# A minibinder for a bacterial GIY-YIG domain-containing protein

Target sequence: MDKSAIKKAYKHTKQPMGVYRIRNSQNDKVFIGFATDLPARFNRHKAELKFGSHRNSELQGIWNSFGESAFEFEILDVLDHEKNTQASPVEELHVLAEMWFQKLKKTGDSIVYLKNG

Starting binder, 93 residues: MDDDEDDGDGLREMILLRAEIFKRLNRVYRKNVDFLSKAEREFYRFSYSRLEKLFDSFDPKNAGKQLRKAEIIADLIIRAIRRIAERRKRERR

Predicted starting complex, target first:
């Protein structure tokens, strides 16, 4: 009887937050970002790039040149923020994203850090 | 106003925090390393190195910010290792 109620109590929706990479398969250009809502951030990027209104002119230019099919949006790391920490989710995301950015700089690819996530 | 109490408190706190962080990291890593992939172990090693550099570059003028950053990095690493290991224990049973 109570097993269904226990499983329903664990069904709370949290949008995944974390660090991600936008990569063009046709060149070595990589963009690193973070978001408190990764699916929403990916959708926003795609919408802005599709309409030609993206704030990052370099990303917009490459998108216009190569088209959507050349791009891959990949989650690099998911942050499970705990309420009992003193650090805010954004603060933790900044630290985590910086760690990923520094780690990936060693690959030789041209890497751009999207400071607004 | 005139706080000249920048004595040994920041340095003492750094020494204690450094010891606690690396002791805890080593313990958590040793217990769980068999559940980590090669890439995850490499990320741990990289993160460990960044912590060492942070403590090696300790500046009393920025003690609060440096120690807070060290705590965040350590907590992120420990939580990540535990979560990965817990998930893979359930998968490998």
């Amino acid at each position: 009887m109570d097993k269904s109620a226990i499983k329903k109590a664990y069904k709370h929706t949290k949008q995944p937050m974390g660090v991600y990479r936008i990569r063009n398969s046709q060149n070595d250009k990589v963009f690193i970002g973070f978001a408190t809502d990764l699916p929403a951030r990916f959708n926003r990027h795609k919408a802005e790039l599709k309409f030609g209104s993206h704030r990052n002119s370099e990303l917009q230019g490459i998108w216009n040149s190569f088209g959507e099919s050349a791009f891959e949006f990949e989650i690099l790391d998911v942050l499970d923020h705990e309420k009992n920490t003193q650090a805010s989710p954004v603060e933790e995301l900044h630290v985590l994203a910086e760690m990923w950015f520094q780690k990936l700089k060693k690959t030789g690819d041209s890497i751009v850090y999207l400071k607004n996530g | 106003m005139d706080d000249d109490e920048d004595d040994g408190d920041g340095l003492r706190e750094m020494i204690l925090l450094r010891a606690e962080i690396f002791k805890r990291l080593n313990r958590v890593y040793r217990k769980n390393v068999d559940f980590l992939s090669k890439a995850e172990r490499e990320f741990y090693r990289f993160s460990y190195s960044r912590l060492e550099k942070l403590f090696d570059s300790f500046d009393p003028k920025n003690a609060g910010k440096q120690l807070r950053k060290a705590e965040i990095i350590a907590d992120l690493i420990i939580r990540a290792i535990r979560r990965i290991a817990e998930r893979r224990k359930r998968e490998r049973r």

The site comprised a helical stretch of the target, from Glu91 to Lys106, and the strand and loop before it. Acidic residues clustered at one end, lysines at the other, and Val95, Leu96, Met99 and Trp100 formed a hydrophobic patch between them. The binder approached with helices 2 and 3. All structures and binding effects here were computed, and none was tested by experiment.

Each mutant was built from, and compared with, the best design up to that point, called the parent sequence.

## The target helix and its neighboring loop

Phe43Arg replaced a helix 2 ring that rested on the target's Met99, Trp100 and Lys103. The mutation was predicted to be tolerated, with no real gain, and the parent sequence stayed. The arginine packed against Trp100 and formed a salt bridge to the target's Asp77, while binder Arg50 lost its bridge to target Glu98. Gains and losses may have canceled.

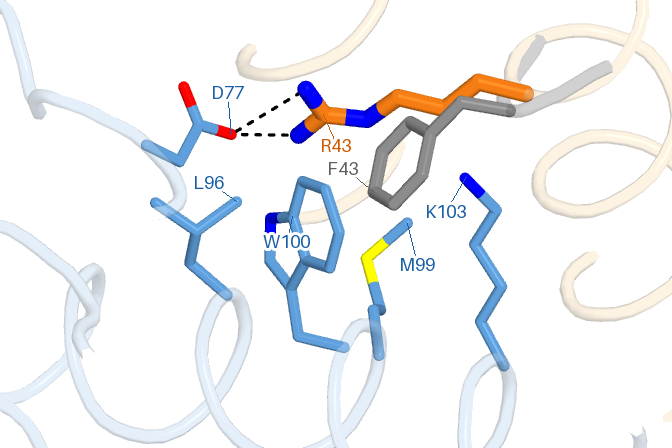
Phe43Arg near target Asp77, Met99, Trp100 and Lys103, with the old side chain in gray, the new one in orange and target residues in blue. Dashes in these pictures mark polar contacts in a single prediction; some don't hold up in repeat predictions, and the text doesn't count them.

Next came Phe43Leu + Phe46Trp + Arg79Ser. Like Phe43, Phe46 lay on the target helix, against Gln102, Lys103 and Lys106, while Arg79 on binder helix 3 paired with target Glu82 and Glu92. The mutant ranked far worse. It had no reliable placement on the target, so the loss could not be traced to any one mutation.

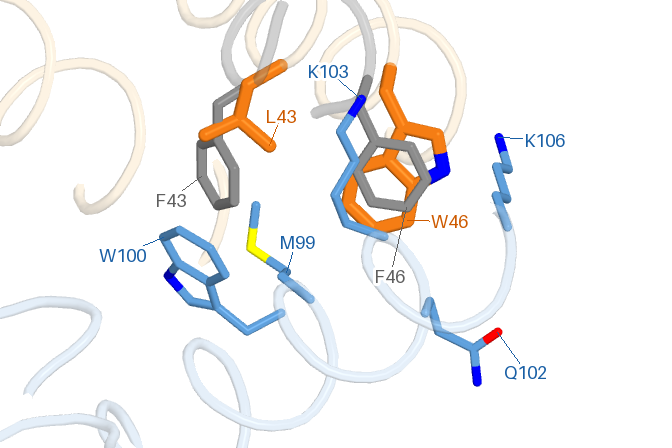
Phe43Leu and Phe46Trp beside target Met99, Trp100, Gln102, Lys103 and Lys106.

Arg68Ile changed a helix 3 residue that hydrogen-bonded to the backbone of target Gln86 and formed a salt bridge with Glu91. Predicted affinity was much lower, and the binding mode became uncertain. Isoleucine can supply neither interaction, which suggested that this end of the site needed a long, charged hydrogen-bond donor.

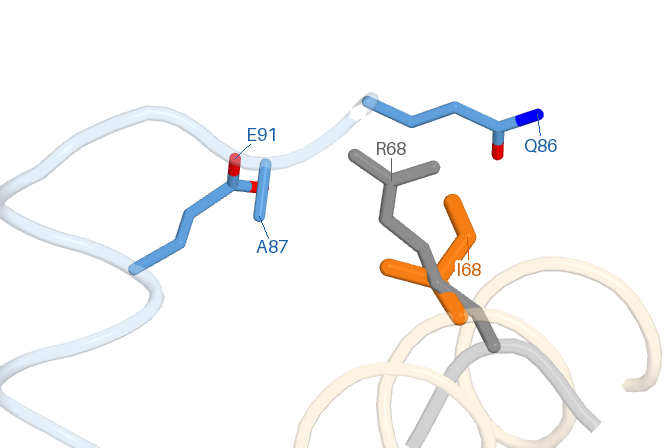
Arg68Ile near target Gln86, Ala87 and Glu91.

Phe43Glu + Ile72Arg + Leu76Tyr altered the Phe43 contact along with two helix 3 residues. Ile72 had packed against target Ala87, Glu92 and Val95, and Leu76 against Glu92, Val95 and Leu96. This mutant came out far behind in the prediction, without a trustworthy pose. Putting charges on largely nonpolar surface was a plausible cost, although the mutations were not separated.

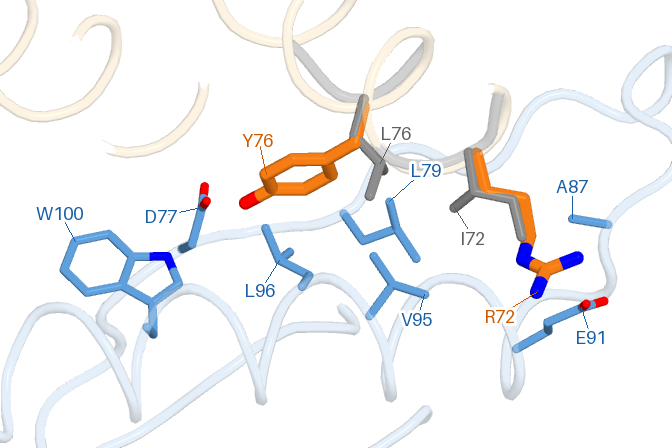
Ile72Arg and Leu76Tyr, overlaid on the parent's pose, near target Asp77, Ala87, Glu91, Val95 and Leu96.

## Along binder helix 2

Lys53Glu reversed the charge of a residue with no persistent target contact. It was predicted to be advantageous and became the parent sequence. The glutamate only grazed target Lys106, and binder Arg50 lost its salt bridge to Glu98. The benefit was probably electrostatic, since an acid had replaced a base near the lysine-rich end of the target helix.

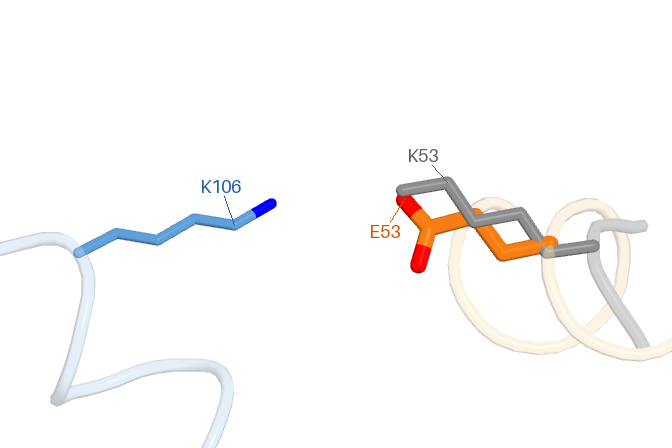
Lys53Glu and target Lys106.

Ser47Met lengthened a side chain that had only brushed target Met99. The mutant ranked worse. Methionine did pack against Met99, but binder Phe43 lost its own contact there, and binder Ile72 lost contact with target Glu91. The added bulk seemed to disturb the fit of its neighbors.

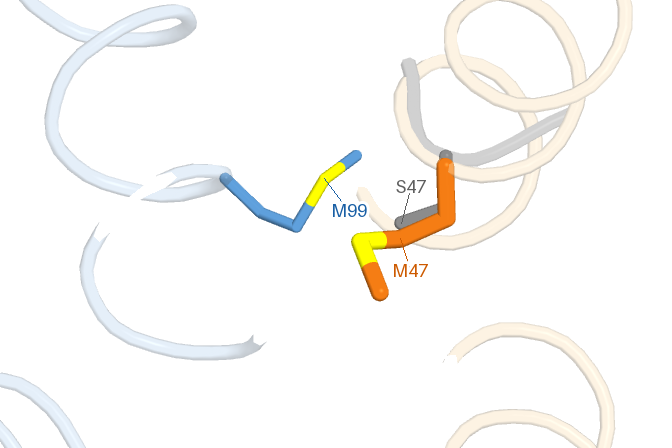
Ser47Met and target Met99.

In Arg50Glu + Glu71Leu + Arg79Asn, the original residues had all touched the target: Arg50 lay against Gln102, Glu71 lightly met Gln86, and Arg79 packed on Glu82 and paired with Glu92. The combination was expected to hurt. Glu50 hardly reached Gln102, Leu71 made no lasting contact, and Asn79 kept the packing without the salt bridge. Removing two arginines near an acidic surface may have contributed.

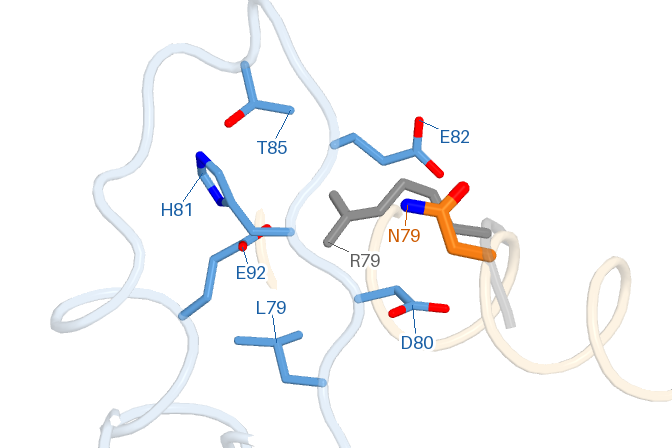
Arg79Asn near target Leu79, Glu82, Thr85 and Glu92.

Arg50Tyr put an aromatic ring in place of the arginine lying against target Gln102. Predicted affinity was higher, and the mutation joined Lys53Glu in the parent sequence. Tyrosine kept the Gln102 contact and also covered Met99, a sulfur-containing side chain well suited to packing with rings. That apparently outweighed the loss of binder Arg68's hydrogen bond to the target's Gln86 backbone.

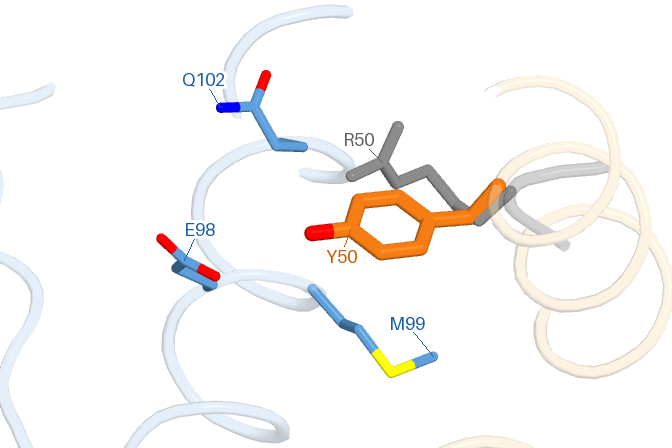
Arg50Tyr beside target Glu98, Met99 and Gln102.

## The helix 2 rings and position 68

Phe43Leu + Phe46Tyr + Arg68Ile touched both ends of the site. The phenylalanines had shared target Met99 and Lys103, with Phe43 also on Trp100 and Phe46 on Gln102 and Lys106. Arg68 had paired with target Glu91. The set was predicted to be severely damaging. Leu43 only skimmed Trp100 and Lys103, Tyr46 was confined to packing on Lys103 and hydrogen-bonding to its backbone, and Ile68 held no contact. Arg68Ile had been very costly alone and might have explained much of this.

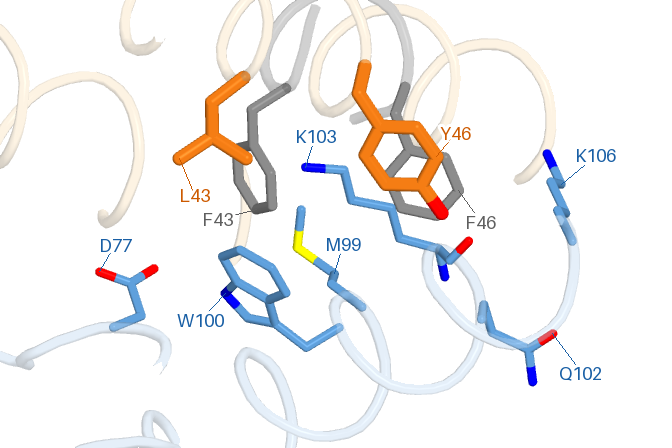
Phe43Leu and Phe46Tyr near target Met99, Trp100, Gln102, Lys103 and Lys106.

Arg68Met exchanged the salt-bridge partner of target Glu91 for a flexible, neutral side chain. It came out behind in the prediction. Methionine found no stable contact, so length without charge or hydrogen-bond donors appeared insufficient.

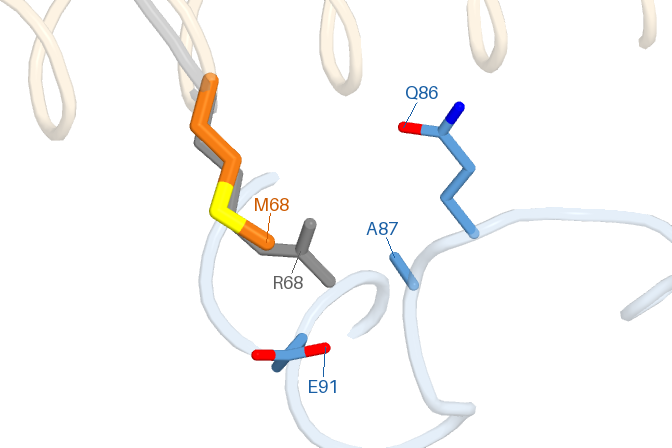
Arg68Met near target Gln86, Ala87 and Glu91.

Phe46Met + Tyr50Phe + Arg68Gln changed both rings that shared target Met99 and Gln102, and again the partner of Glu91. The mutant ranked much worse. Met46 retained only Lys103 and Lys106, while Phe50 packed against Glu98, Met99 and Gln102. Gln68 scarcely reached Glu91. The missing charge fitted the earlier results at position 68, but thinner packing at position 46 could also have mattered.

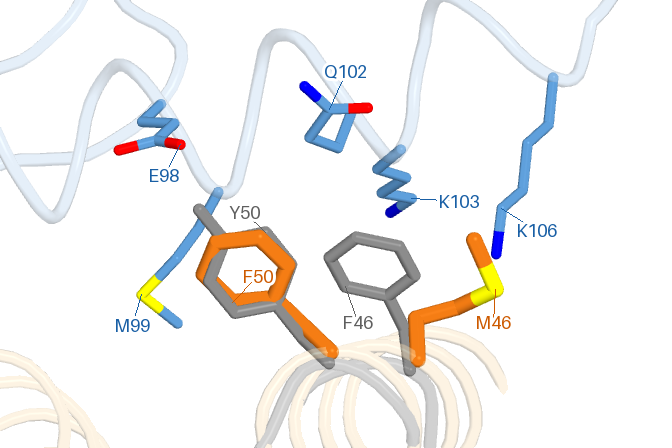
Phe46Met and Tyr50Phe beside target Glu98, Met99, Gln102, Lys103 and Lys106.

## Around the target's Asp77 and Leu96

The next mutant was Arg41Lys + Phe43Leu + Leu76His. Arg41 had no regular target contact, Phe43 covered target Met99, Trp100 and Lys103, and Leu76 by now rested only on Glu92. The combination was expected to help, and all three mutations entered the parent sequence. His76 hydrogen-bonded to target Asp77 and packed against it and Leu96. Leu43 kept Trp100 and Lys103, and Lys41 stayed out of contact.

Elsewhere, binder Arg68 regained the target's Gln86 backbone and packed on Ala87, binder Lys69 met target Val95, and binder Arg79 lost its bridge to target Glu92. Histidine looked suited to this boundary between acidic and nonpolar surface, though this mutant alone could not apportion the credit.

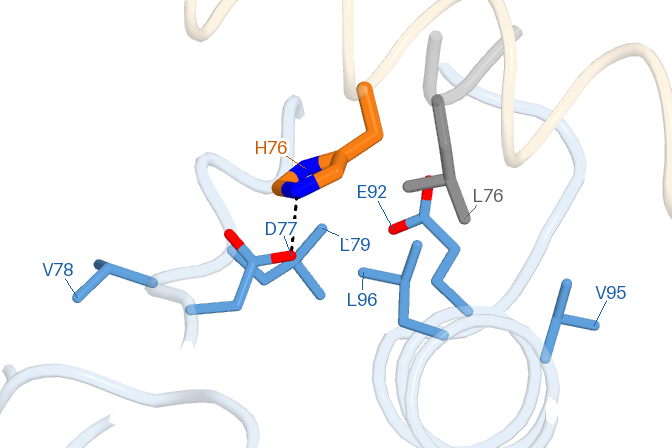
Leu76His among target Asp77, Leu79, Glu92, Val95 and Leu96.

His76Leu reverted only the residue contacting target Asp77 and Leu96. Predicted affinity fell sharply. Leucine made just glancing contact with target Leu79, Glu92 and Leu96. Binder Leu43, Arg68 and Ile73 all lost packing, and binder Asp75 moved close to the like-charged target Glu92, although Arg79 recovered its bridge to that glutamate. In this background, the histidine appeared to help seat both helices.

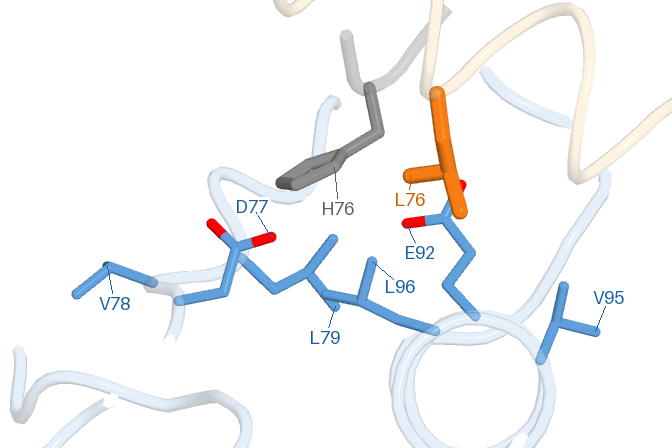
His76Leu near target Asp77, Leu79, Glu92 and Leu96.

Ser47Trp + Tyr50Ile + Glu86Gln replaced the serine just touching target Met99, the ring on Met99 and Gln102, and a helix 3 residue outside the interface. The mutant came out far behind in the prediction. Trp47 hydrogen-bonded to target Asp77 and packed against Leu96, Met99 and Trp100. Ile50 lay on Met99 and Lys103, and the binder's Gln86 remained out of contact.

Binder Ser49 and Glu53 gained polar contacts with target Lys103, but Leu43 lost Lys103, Phe46 shifted from Lys106 toward Trp100, and Arg68 lost its backbone hydrogen bond. The new contacts seemed to come at the price of an altered fit.

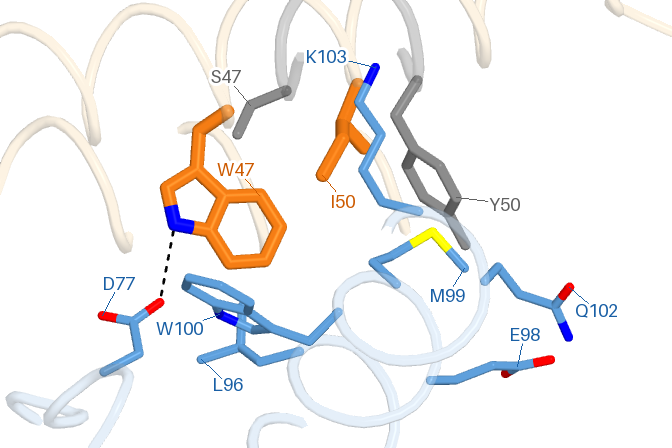
Ser47Trp and Tyr50Ile near target Asp77, Leu96, Met99, Trp100, Gln102 and Lys103.

## Binder helix 3 and the Met99 patch

Ile78Val trimmed a helix 3 residue that did not engage the target. It ranked about level, and the parent sequence was kept. Valine made no contact either, and some added packing of binder Arg68 on target Gln86 brought no evident benefit.

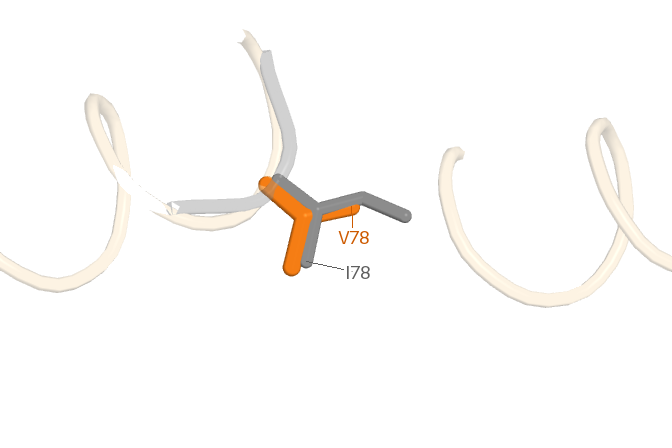
Ile78Val, with no target residue near enough to show.

His76Tyr enlarged the ring that hydrogen-bonded to target Asp77 and lay against Leu96. It was predicted to be highly damaging. Tyrosine preserved both interactions and added target Leu79, while binder Leu43 lost target Trp100. These contacts did not explain so large a drop. Histidine's smaller size may have mattered, as a hydrogen bond to Asp77 was evidently not enough.

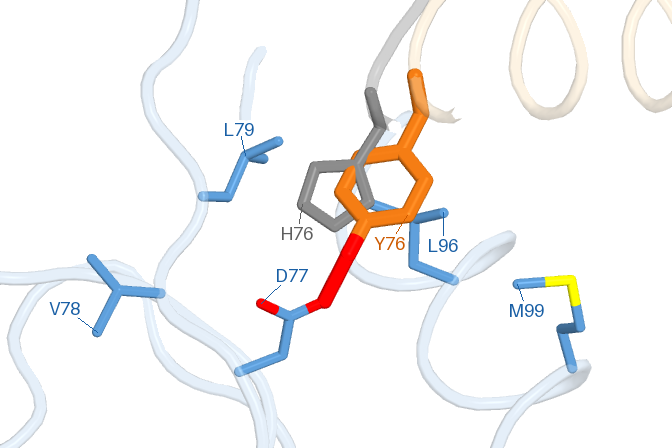
His76Tyr near target Asp77, Leu79 and Leu96.

Arg90His changed a residue near the binder's C-terminus that had no sustained target contact. Predicted affinity was essentially unchanged, and the mutation was not kept. Histidine also stayed clear of the target, consistent with a position that contributed little.

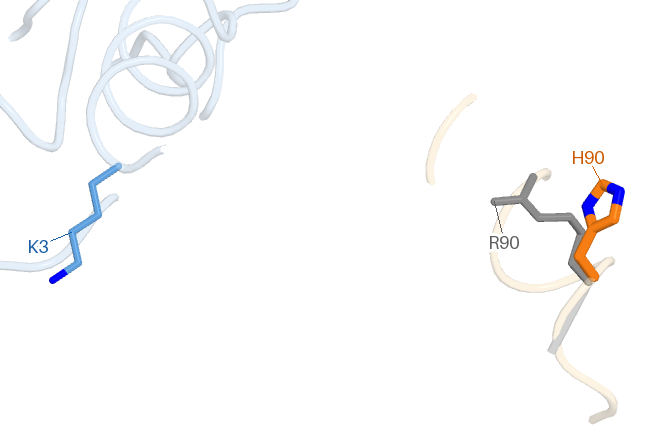
Arg90His and target Lys3.

Ser47Asn modestly enlarged the serine at the edge of target Met99. The mutant ranked worse. Asparagine packed on Met99 and binder Arg79 regained target Glu92, but binder Leu43, Phe46 and Arg68 lost their packing on target Lys103, Lys106 and Ala87, respectively. As with methionine and tryptophan, a larger residue here seemed to displace other contacts.

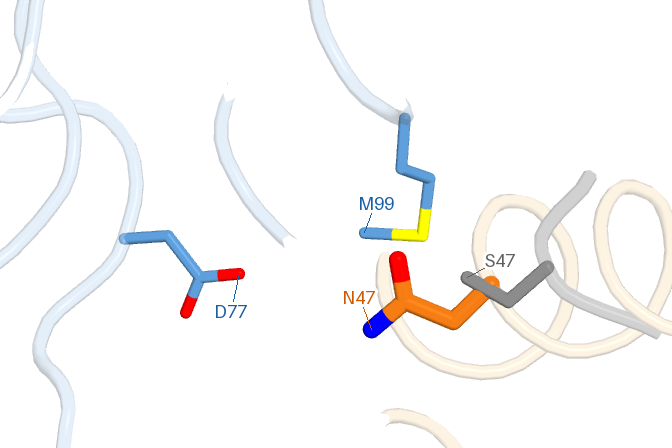
Ser47Asn near target Asp77 and Met99.

## The interface as a whole

The best design carried Arg41Lys + Phe43Leu + Arg50Tyr + Lys53Glu + Leu76His. It ranked far better than the starting binder, and its interface was predicted with confidence.

Final sequence: MDDDEDDGDGLREMILLRAEIFKRLNRVYRKNVDFLSKAEKELYRFSYSYLEELFDSFDPKNAGKQLRKAEIIADHIIRAIRRIAERRKRERR

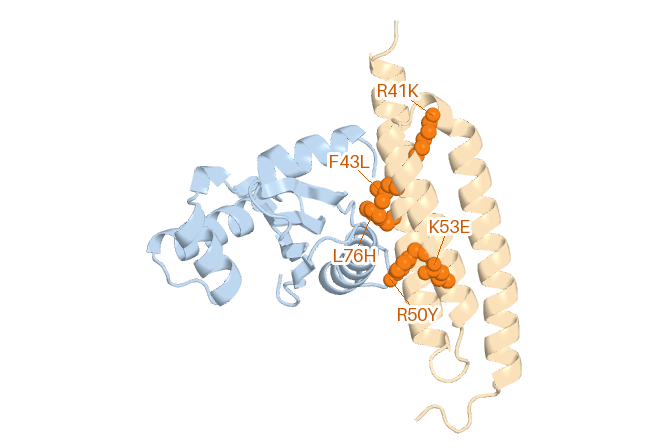
The final complex, with the target in pale blue, the binder in pale orange and side chains that differ from the start as orange spheres.

On binder helix 2, the predictions favored rings at positions 46 and 50, with phenylalanine on target Met99, Lys103 and Lys106 and tyrosine on Met99 and Gln102. Phe46 was never varied alone, so its case was less certain. They also favored a small residue at 47 and an acid at 53, which ultimately paired with target Lys106. Position 43, against target Trp100, was more permissive, accommodating phenylalanine, leucine or arginine in different backgrounds.

On helix 3, the clearest predicted preferences were arginine at 68, for target Glu91 and the Gln86 backbone, and histidine at 76, for target Asp77 and Leu96. Binder Ile72 and Ile73 covered the surface around target Val95, while binder Lys69 and Arg79 paired with target Glu98 and Glu82. These supporting positions were not tested individually.

The predictions argued against neutralizing binder position 68, enlarging position 47, or replacing His76 with leucine or tyrosine. Extra contacts at one residue were a poor guide when they came with losses across the rest of the interface.